The target was a NifU N-terminal domain-containing protein of the NIF system for FeS cluster assembly, from unclassified Elusimicrobiota.

Target sequence: MNNYADEALKRMGVLAGKIEGYEELRKKVIAGLRKNYSDTAIRCFIEKKNYGALPDSDAYARLTGPCGDTMEFYLKVRGGQIKKVSFTTDGCESSVACGQMVSEEITGRSAEEVMELTQKKILAAIGKFPEESFHCALLAVNTAKAAVRNYRERKNDKG

Starting minibinder sequence: SEERIEELLEKLRKEMGEPYEGYVDVLEEYLETFKKHAKSVIEVFKEFAKERGFDESVLELFEELIEEVA

A model of the two together, with the target as the first chain:
Amino acid sequence: MNNYADEALKRMGVLAGKIEGYEELRKKVIAGLRKNYSDTAIRCFIEKKNYGALPDSDAYARLTGPCGDTMEFYLKVRGGQIKKVSFTTDGCESSVACGQMVSEEITGRSAEEVMELTQKKILAAIGKFPEESFHCALLAVNTAKAAVRNYRERKNDKG
Amino acid sequence: SEERIEELLEKLRKEMGEPYEGYVDVLEEYLETFKKHAKSVIEVFKEFAKERGFDESVLELFEELIEEVA
Repeated sequence: MNNYADEALKRMGVLAGKIEGYEELRKKVIAGLRKNYSDTAIRCFIEKKNYGALPDSDAYARLTGPCGDTMEFYLKVRGGQIKKVSFTTDGCESSVACGQMVSEEITGRSAEEVMELTQKKILAAIGKFPEESFHCALLAVNTAKAAVRNYRERKNDKG
Repeated sequence: SEERIEELLEKLRKEMGEPYEGYVDVLEEYLETFKKHAKSVIEVFKEFAKERGFDESVLELFEELIEEVA
């Protein structure tokens, strides 16, 4: 079933109301996005389930990339594993998609596994994605790693 | 500018009227989501309005919106 983007946009449209002809409108929007994005990427920036600040996080980082985009990651860690992930960005939908994909990839992982994450792995998981946006994947990976490093430093320092 | 975009969306709501205020609400939600692709999204909405017989005054508002997000 390769219609994840279509399903994500259906959920979005339900909130906007019951509009005659909405299904046709939605499908045309999706068709346009598919020129540059995989269905996975589209789902990520539409659903963005992990988007938002997370009070009471155990780990946090904020990085600004060369493009000027800023990304934040918030992590809750329990039993050596990342149990909850949240992120924010002031970047475009490509940055949102990358932050969301990193969030999905690192949930349930150990800190060590997060430190092995790469831009290449994230781009492979996303699929079709514009080359001019590849830097968004690197920013997301580096920000998540920075959050893990900050967590490890604070845990080791005991305060 | 964001203020101009809000202004154009309100004009569209008035010009399109009921029952099409919902279309403009959906457009606004999409523009908040698809910032890099805002132009192509608005083009889809414009063609949809054209198919429903809206006149040139409405279509011109969509063109102004496209210029504002470009």

All structures and effects on binding described here were computational predictions, not measurements.

The first design introduced F34L in the binder's loop between helices 2 and 3, where Phe34 lay against target Leu9, Leu33, Phe45 and Ile46. The predicted binding call was no change, and the starting sequence remained the baseline. Leucine retained target Leu33 and Phe45, suggesting that this hydrophobic patch did not require an aromatic ring.

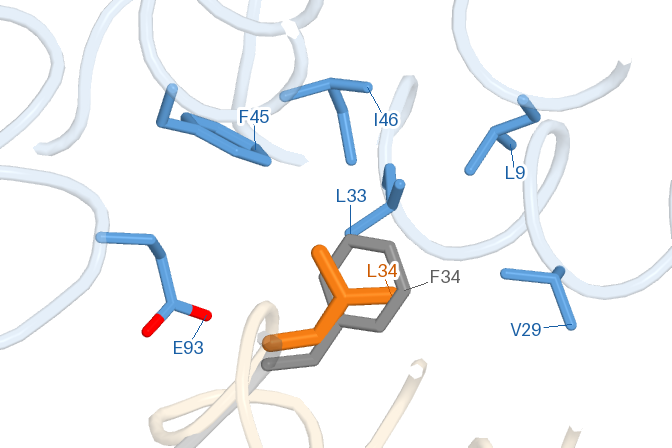
F34L near target Leu9, Leu33, Phe45 and Ile46, with the old side chain in gray, the new one in orange and target residues in blue. Here and below, any dashes link polar atoms that lie close in one sampled model; the text counts only contacts that most of the models share.

F45Y added a hydroxyl to the binder's Phe45, which rested on target Leu25 from helix 3. Placed in the baseline, it shifted predicted binding unfavorably and was discarded. The complex could not be modelled with confidence, but a polar group may have been costly in such nonpolar surroundings.

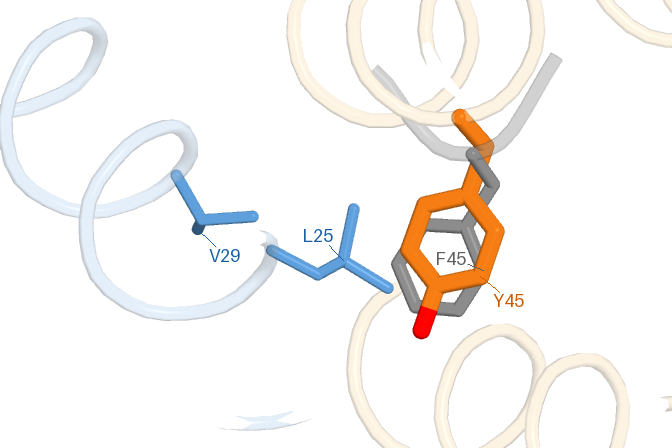
F45Y with target Leu25 and Val29.

K36R altered a loop lysine that touched target Cys92 and Glu93, hydrogen-bonding to Ser133 and, through its backbone, to Glu93. This design was predicted to bind much like the baseline, which stayed in place. Arginine exchanged the Ser133 bond for a salt bridge with target Glu132, apparently an even trade.

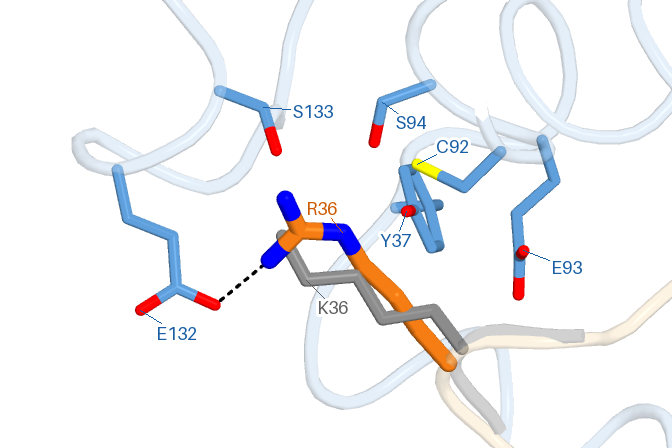
K36R with target Cys92, Glu93, Glu132 and Ser133.

V41Y enlarged a helix 3 valine that only grazed target Val29. The computed call was a loss, and valine was retained. No reliable binding arrangement emerged, possibly because the space between the helices was too narrow for tyrosine.

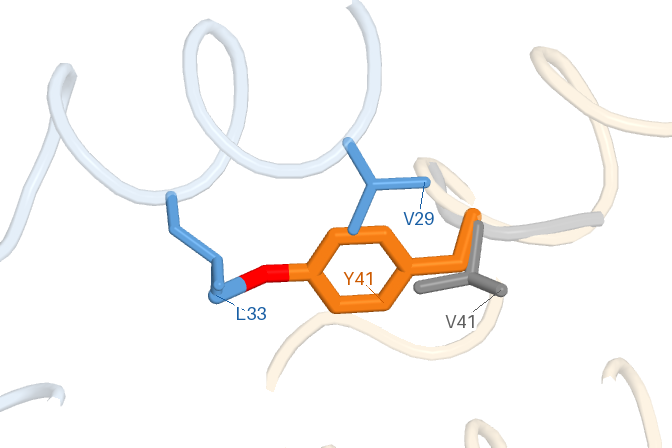
V41Y with target Val29 and Leu33.

In helix 2, E29M replaced a glutamate lying against target Met12. The mutation left predicted binding where it was and was not adopted. Methionine also reached target Leu15, but extra nonpolar contact at this probably exposed position seemed to count for little.

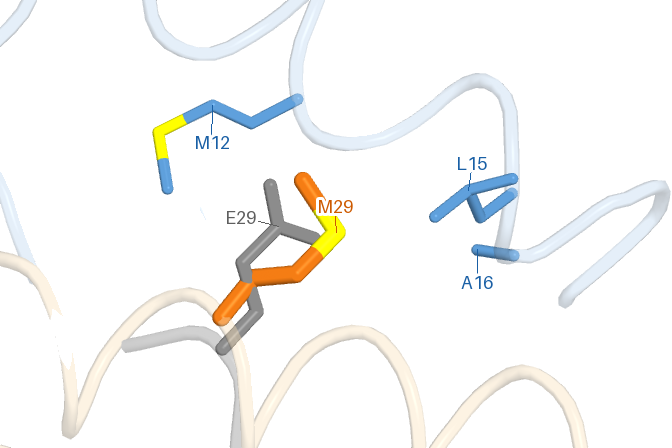
E29M with target Met12 and Leu15.

Y23L removed a helix 2 aromatic ring that sat on target Ile19. The design was predicted to bind more tightly and became the baseline. Leucine touched both Ile19 and Tyr22 of the target, while binder Tyr20 gained Ile19 and binder Val44 moved from target Lys28 to Leu25. The smaller hydrophobic side chain may have let the helices settle more closely.

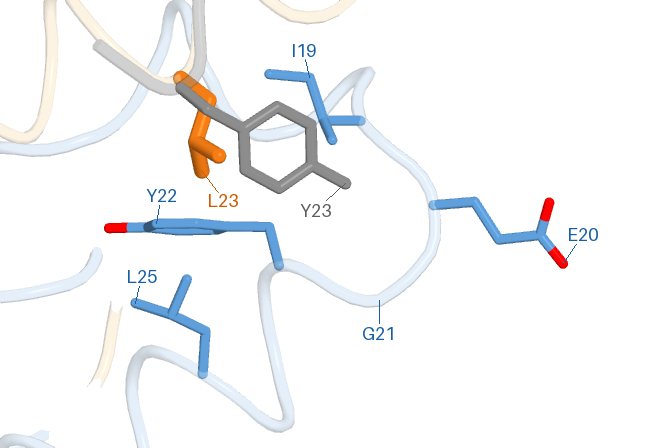
Y23L with target Ile19 and Tyr22.

K35N changed a loop lysine whose backbone hydrogen-bonded to target Glu93. The predicted call was a loss, so lysine stayed. Asparagine preserved that bond and touched target Cys92, but binder Phe34 slipped away from target Leu9. A subtle change in loop shape may have been responsible.

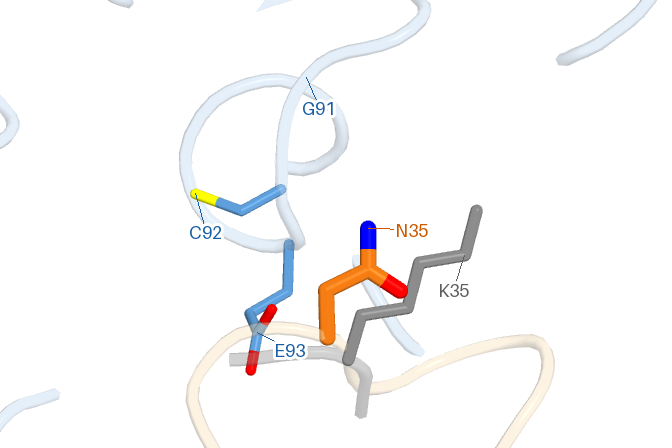
K35N with target Cys92 and Glu93.

Y30N shortened the helix 2 tyrosine that lay across target Leu9, Met12 and Val29 and hydrogen-bonded to Tyr22. In the baseline, it shifted predicted binding very unfavorably and was rejected. The model gave no dependable placement for the binder. A small polar amide presumably could not fill the hydrophobic site the ring had occupied.

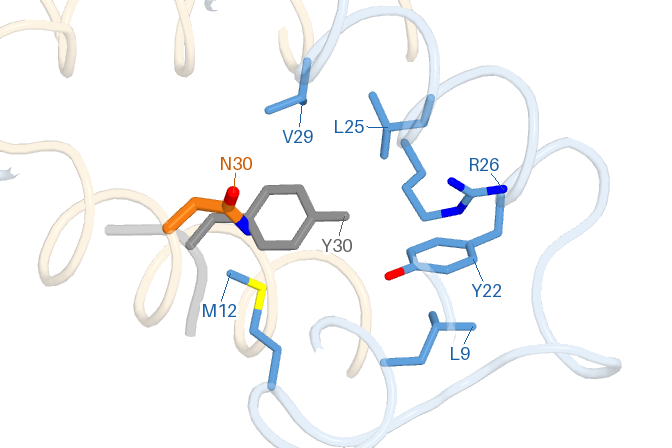
Y30N with target Leu9, Met12, Tyr22 and Val29.

G22P replaced a helix 2 glycine that made only glancing contact with target Ala16 and Ile19. Tighter binding was predicted, and the mutation joined Y23L in the baseline. Proline rested on target Leu15 and Ala16, and binder Val44 regained target Lys28, although binder Leu23 lost Ile19 and Val26 lost Ala16. The ring probably supplied nonpolar surface that glycine lacked, and may have stiffened the early part of the helix.

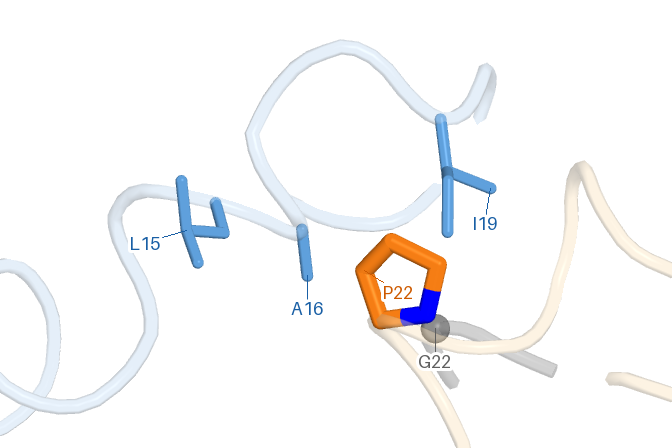
G22P with target Leu15, Ala16 and Ile19.

L23Q put a polar side chain where binder Leu23 touched target Tyr22. The computed call was a loss, and leucine was kept. Glutamine turned to target Ile19 and hydrogen-bonded to the Glu20 backbone. Binder Pro22, Phe34 and Val41 found new contacts, but binder Tyr20 left Ile19, Pro22 left Ala16, and Tyr30 lost its bond to target Tyr22. Like the original tyrosine, glutamine did not pack against Tyr22, which may explain the preference for leucine.

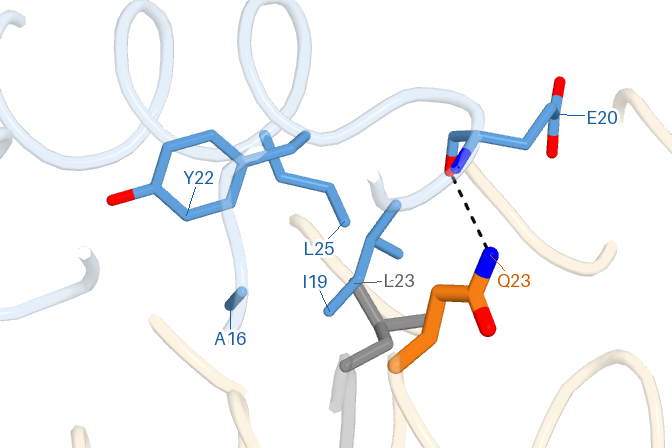
L23Q with target Ile19, Glu20 and Tyr22.

Y30H substituted a smaller, more polar ring for the binder tyrosine that contacted target Leu9, Met12, Tyr22 and Val29. It moved predicted binding sharply downward and was dropped. Histidine held Met12 and Val29 but lost Leu9 and the Tyr22 hydrogen bond, and a new salt bridge from binder Arg52 to target Glu20 did not compensate. Together with Y30N, this suggested that the site needed tyrosine's size and nonpolar surface.

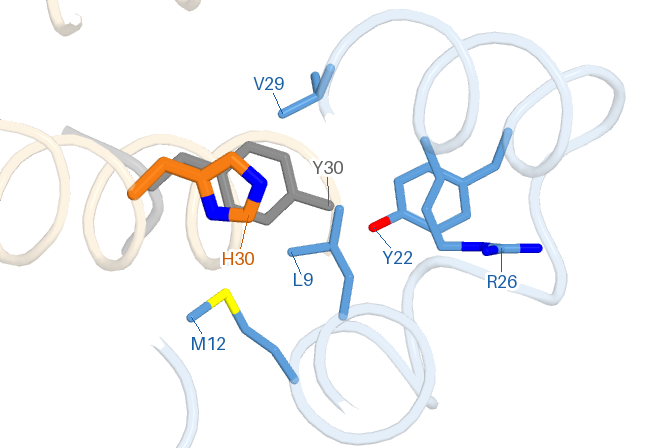
Y30H with target Leu9, Met12, Tyr22 and Val29.

F34L was then tested in the baseline carrying G22P and Y23L, where binder Phe34 still touched target Leu9, Leu33, Phe45 and Ile46. The design was predicted to bind more tightly and became the new baseline. Leucine contacted target Leu33, Phe45 and now Glu93, while binder Val26 gained target Met12. Because F34L had been neutral earlier, its benefit appeared to depend on the helix 2 mutations, perhaps through a small change in how the binder sat.

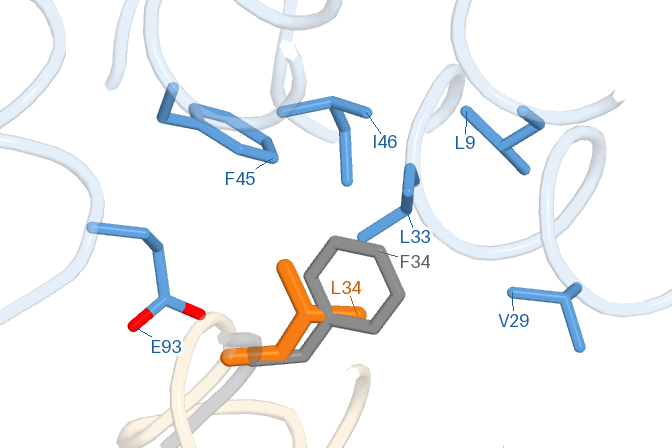
F34L with target Leu9, Leu33, Phe45, Ile46 and Glu93.

K36H replaced the loop lysine, which at this stage touched target Cys92 and bonded through its backbone to Glu93. The predicted call was a loss, leaving the baseline unchanged. Histidine kept both interactions and added packing against Glu93, so the contacts did not explain the result. Lysine and arginine may have suited the acidic neighborhood of target Glu93 and Glu132 better than a mostly neutral ring.

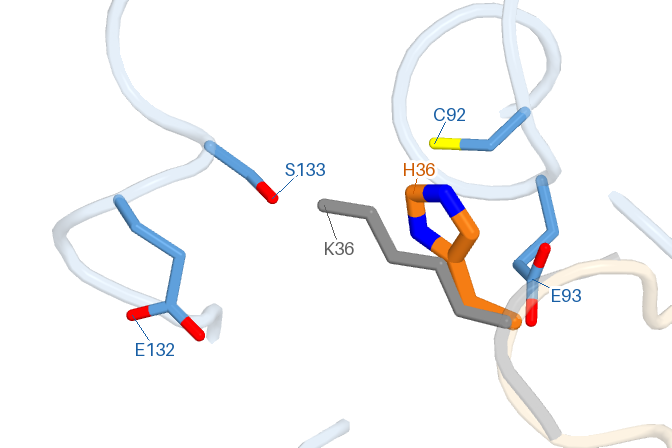
K36H with target Cys92, Glu93 and Glu132.

L34M introduced a more flexible side chain where binder Leu34 met target Leu33, Phe45 and Glu93. It left predicted binding where it was, and leucine remained. Methionine kept Leu33 and traded the other partners for target Val29 and Ile46, suggesting that the patch accepted aliphatic side chains in more than one arrangement.

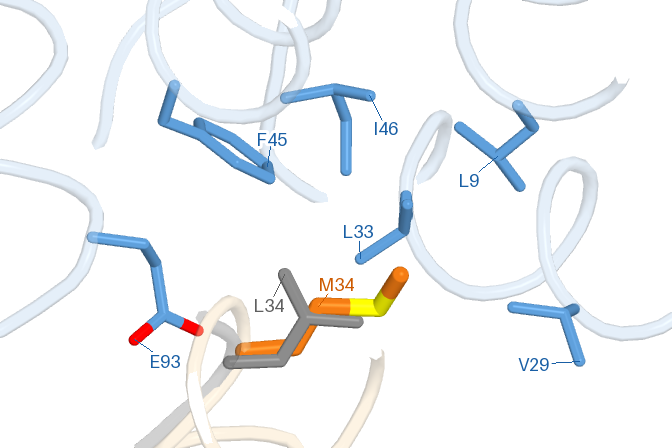
L34M with target Val29, Leu33, Phe45, Ile46 and Glu93.

H37M changed the histidine at the start of helix 3, which lay against target Leu33 and Tyr37 and hydrogen-bonded to Glu93 through both backbone and side chain. The design was predicted to bind more tightly and was carried forward. Methionine retained only Leu33 and the backbone bond, and binder Val26 lost target Met12. The contacts offered no explanation, although partly burying a polar ring beside Leu33 may have been costly.

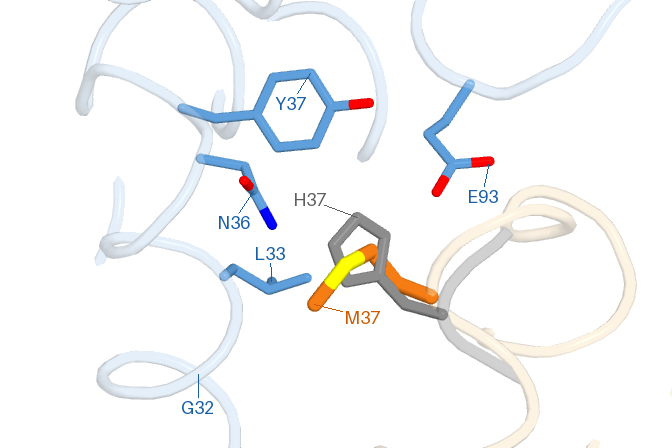
H37M with target Leu33, Tyr37 and Glu93.

E51D shortened a helix 3 glutamate that formed a salt bridge with target Lys28. The computed call was no change, and glutamate stayed. Aspartate made no lasting contact with the target, implying that this ion pair contributed little, as is common for those exposed to water.

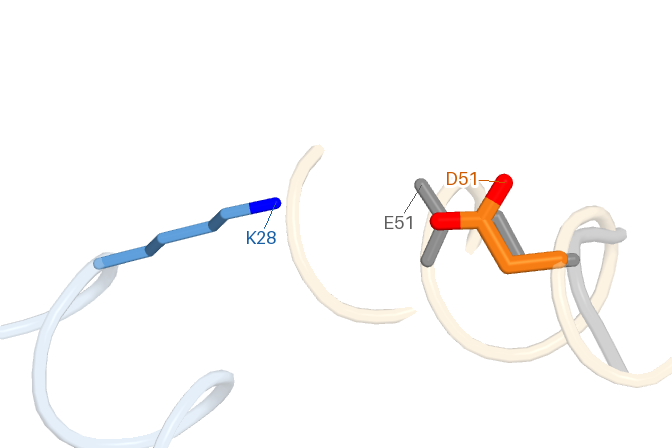
E51D with target Lys28.

M37T placed a small hydroxyl-bearing residue where binder Met37 touched target Leu33 and made its backbone bond to Glu93. Binding was predicted to match the baseline, so methionine was retained. Threonine kept both interactions and added a side-chain hydrogen bond to Glu93. That bond, also made by histidine, therefore seemed dispensable, and the earlier gain may have come mainly from removing the ring.

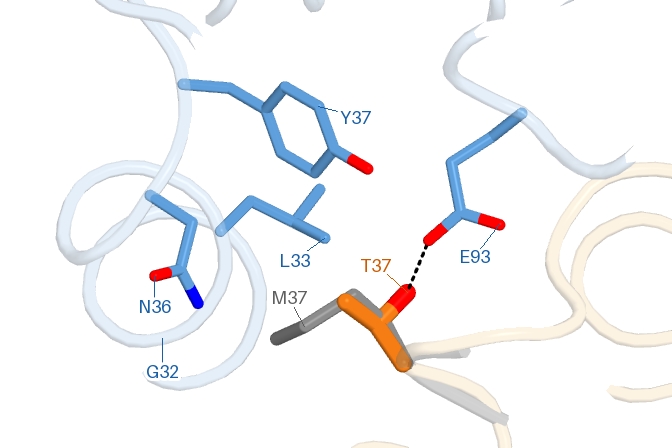
M37T with target Leu33 and Glu93.

The best design combined G22P, Y23L, F34L and H37M. Its interface was modelled with confidence, and its predicted binding was far better than that of the starting design.

Final sequence: SEERIEELLEKLRKEMGEPYEPLVDVLEEYLETLKKMAKSVIEVFKEFAKERGFDESVLELFEELIEEVA

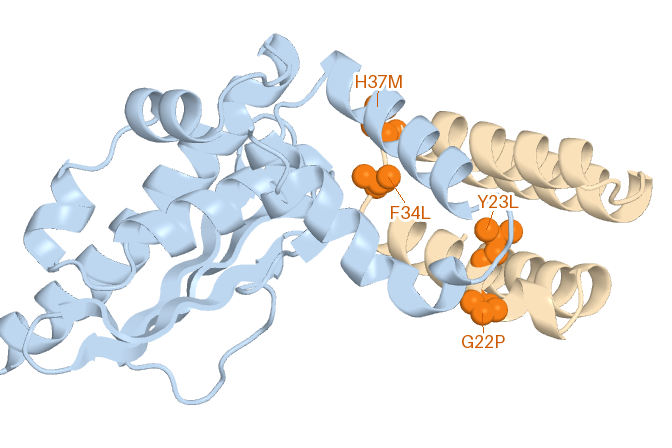
The final complex, with the target in pale blue, the binder in pale orange and the side chains that differ from the start as orange spheres.

Overall, the predictions favored well-fitted hydrophobic packing over added polar contacts. Binder Tyr30, against target Leu9, Met12 and Val29, was the most sensitive position tested, and smaller polar residues there were strongly disfavored. Helix 2 also benefited from proline at position 22, against target Leu15 and Ala16, and leucine at 23, against target Tyr22. On helix 3, binder Val41, Val44, Phe45 and Phe48 covered the surface around target Leu25 and Val29, where tyrosine at either 41 or 45 was best avoided.

In and beside the binder's loop, positions 35 to 37 held target Glu93 through backbone hydrogen bonds. Here the predictions favored leucine or methionine at 34 once helix 2 had been altered, lysine over asparagine at 35, lysine or arginine at 36, and methionine or threonine at 37, with histidine disfavored at both 36 and 37. Extra hydrophobic contact at binder position 29 and the salt bridge at 51 made little predicted difference.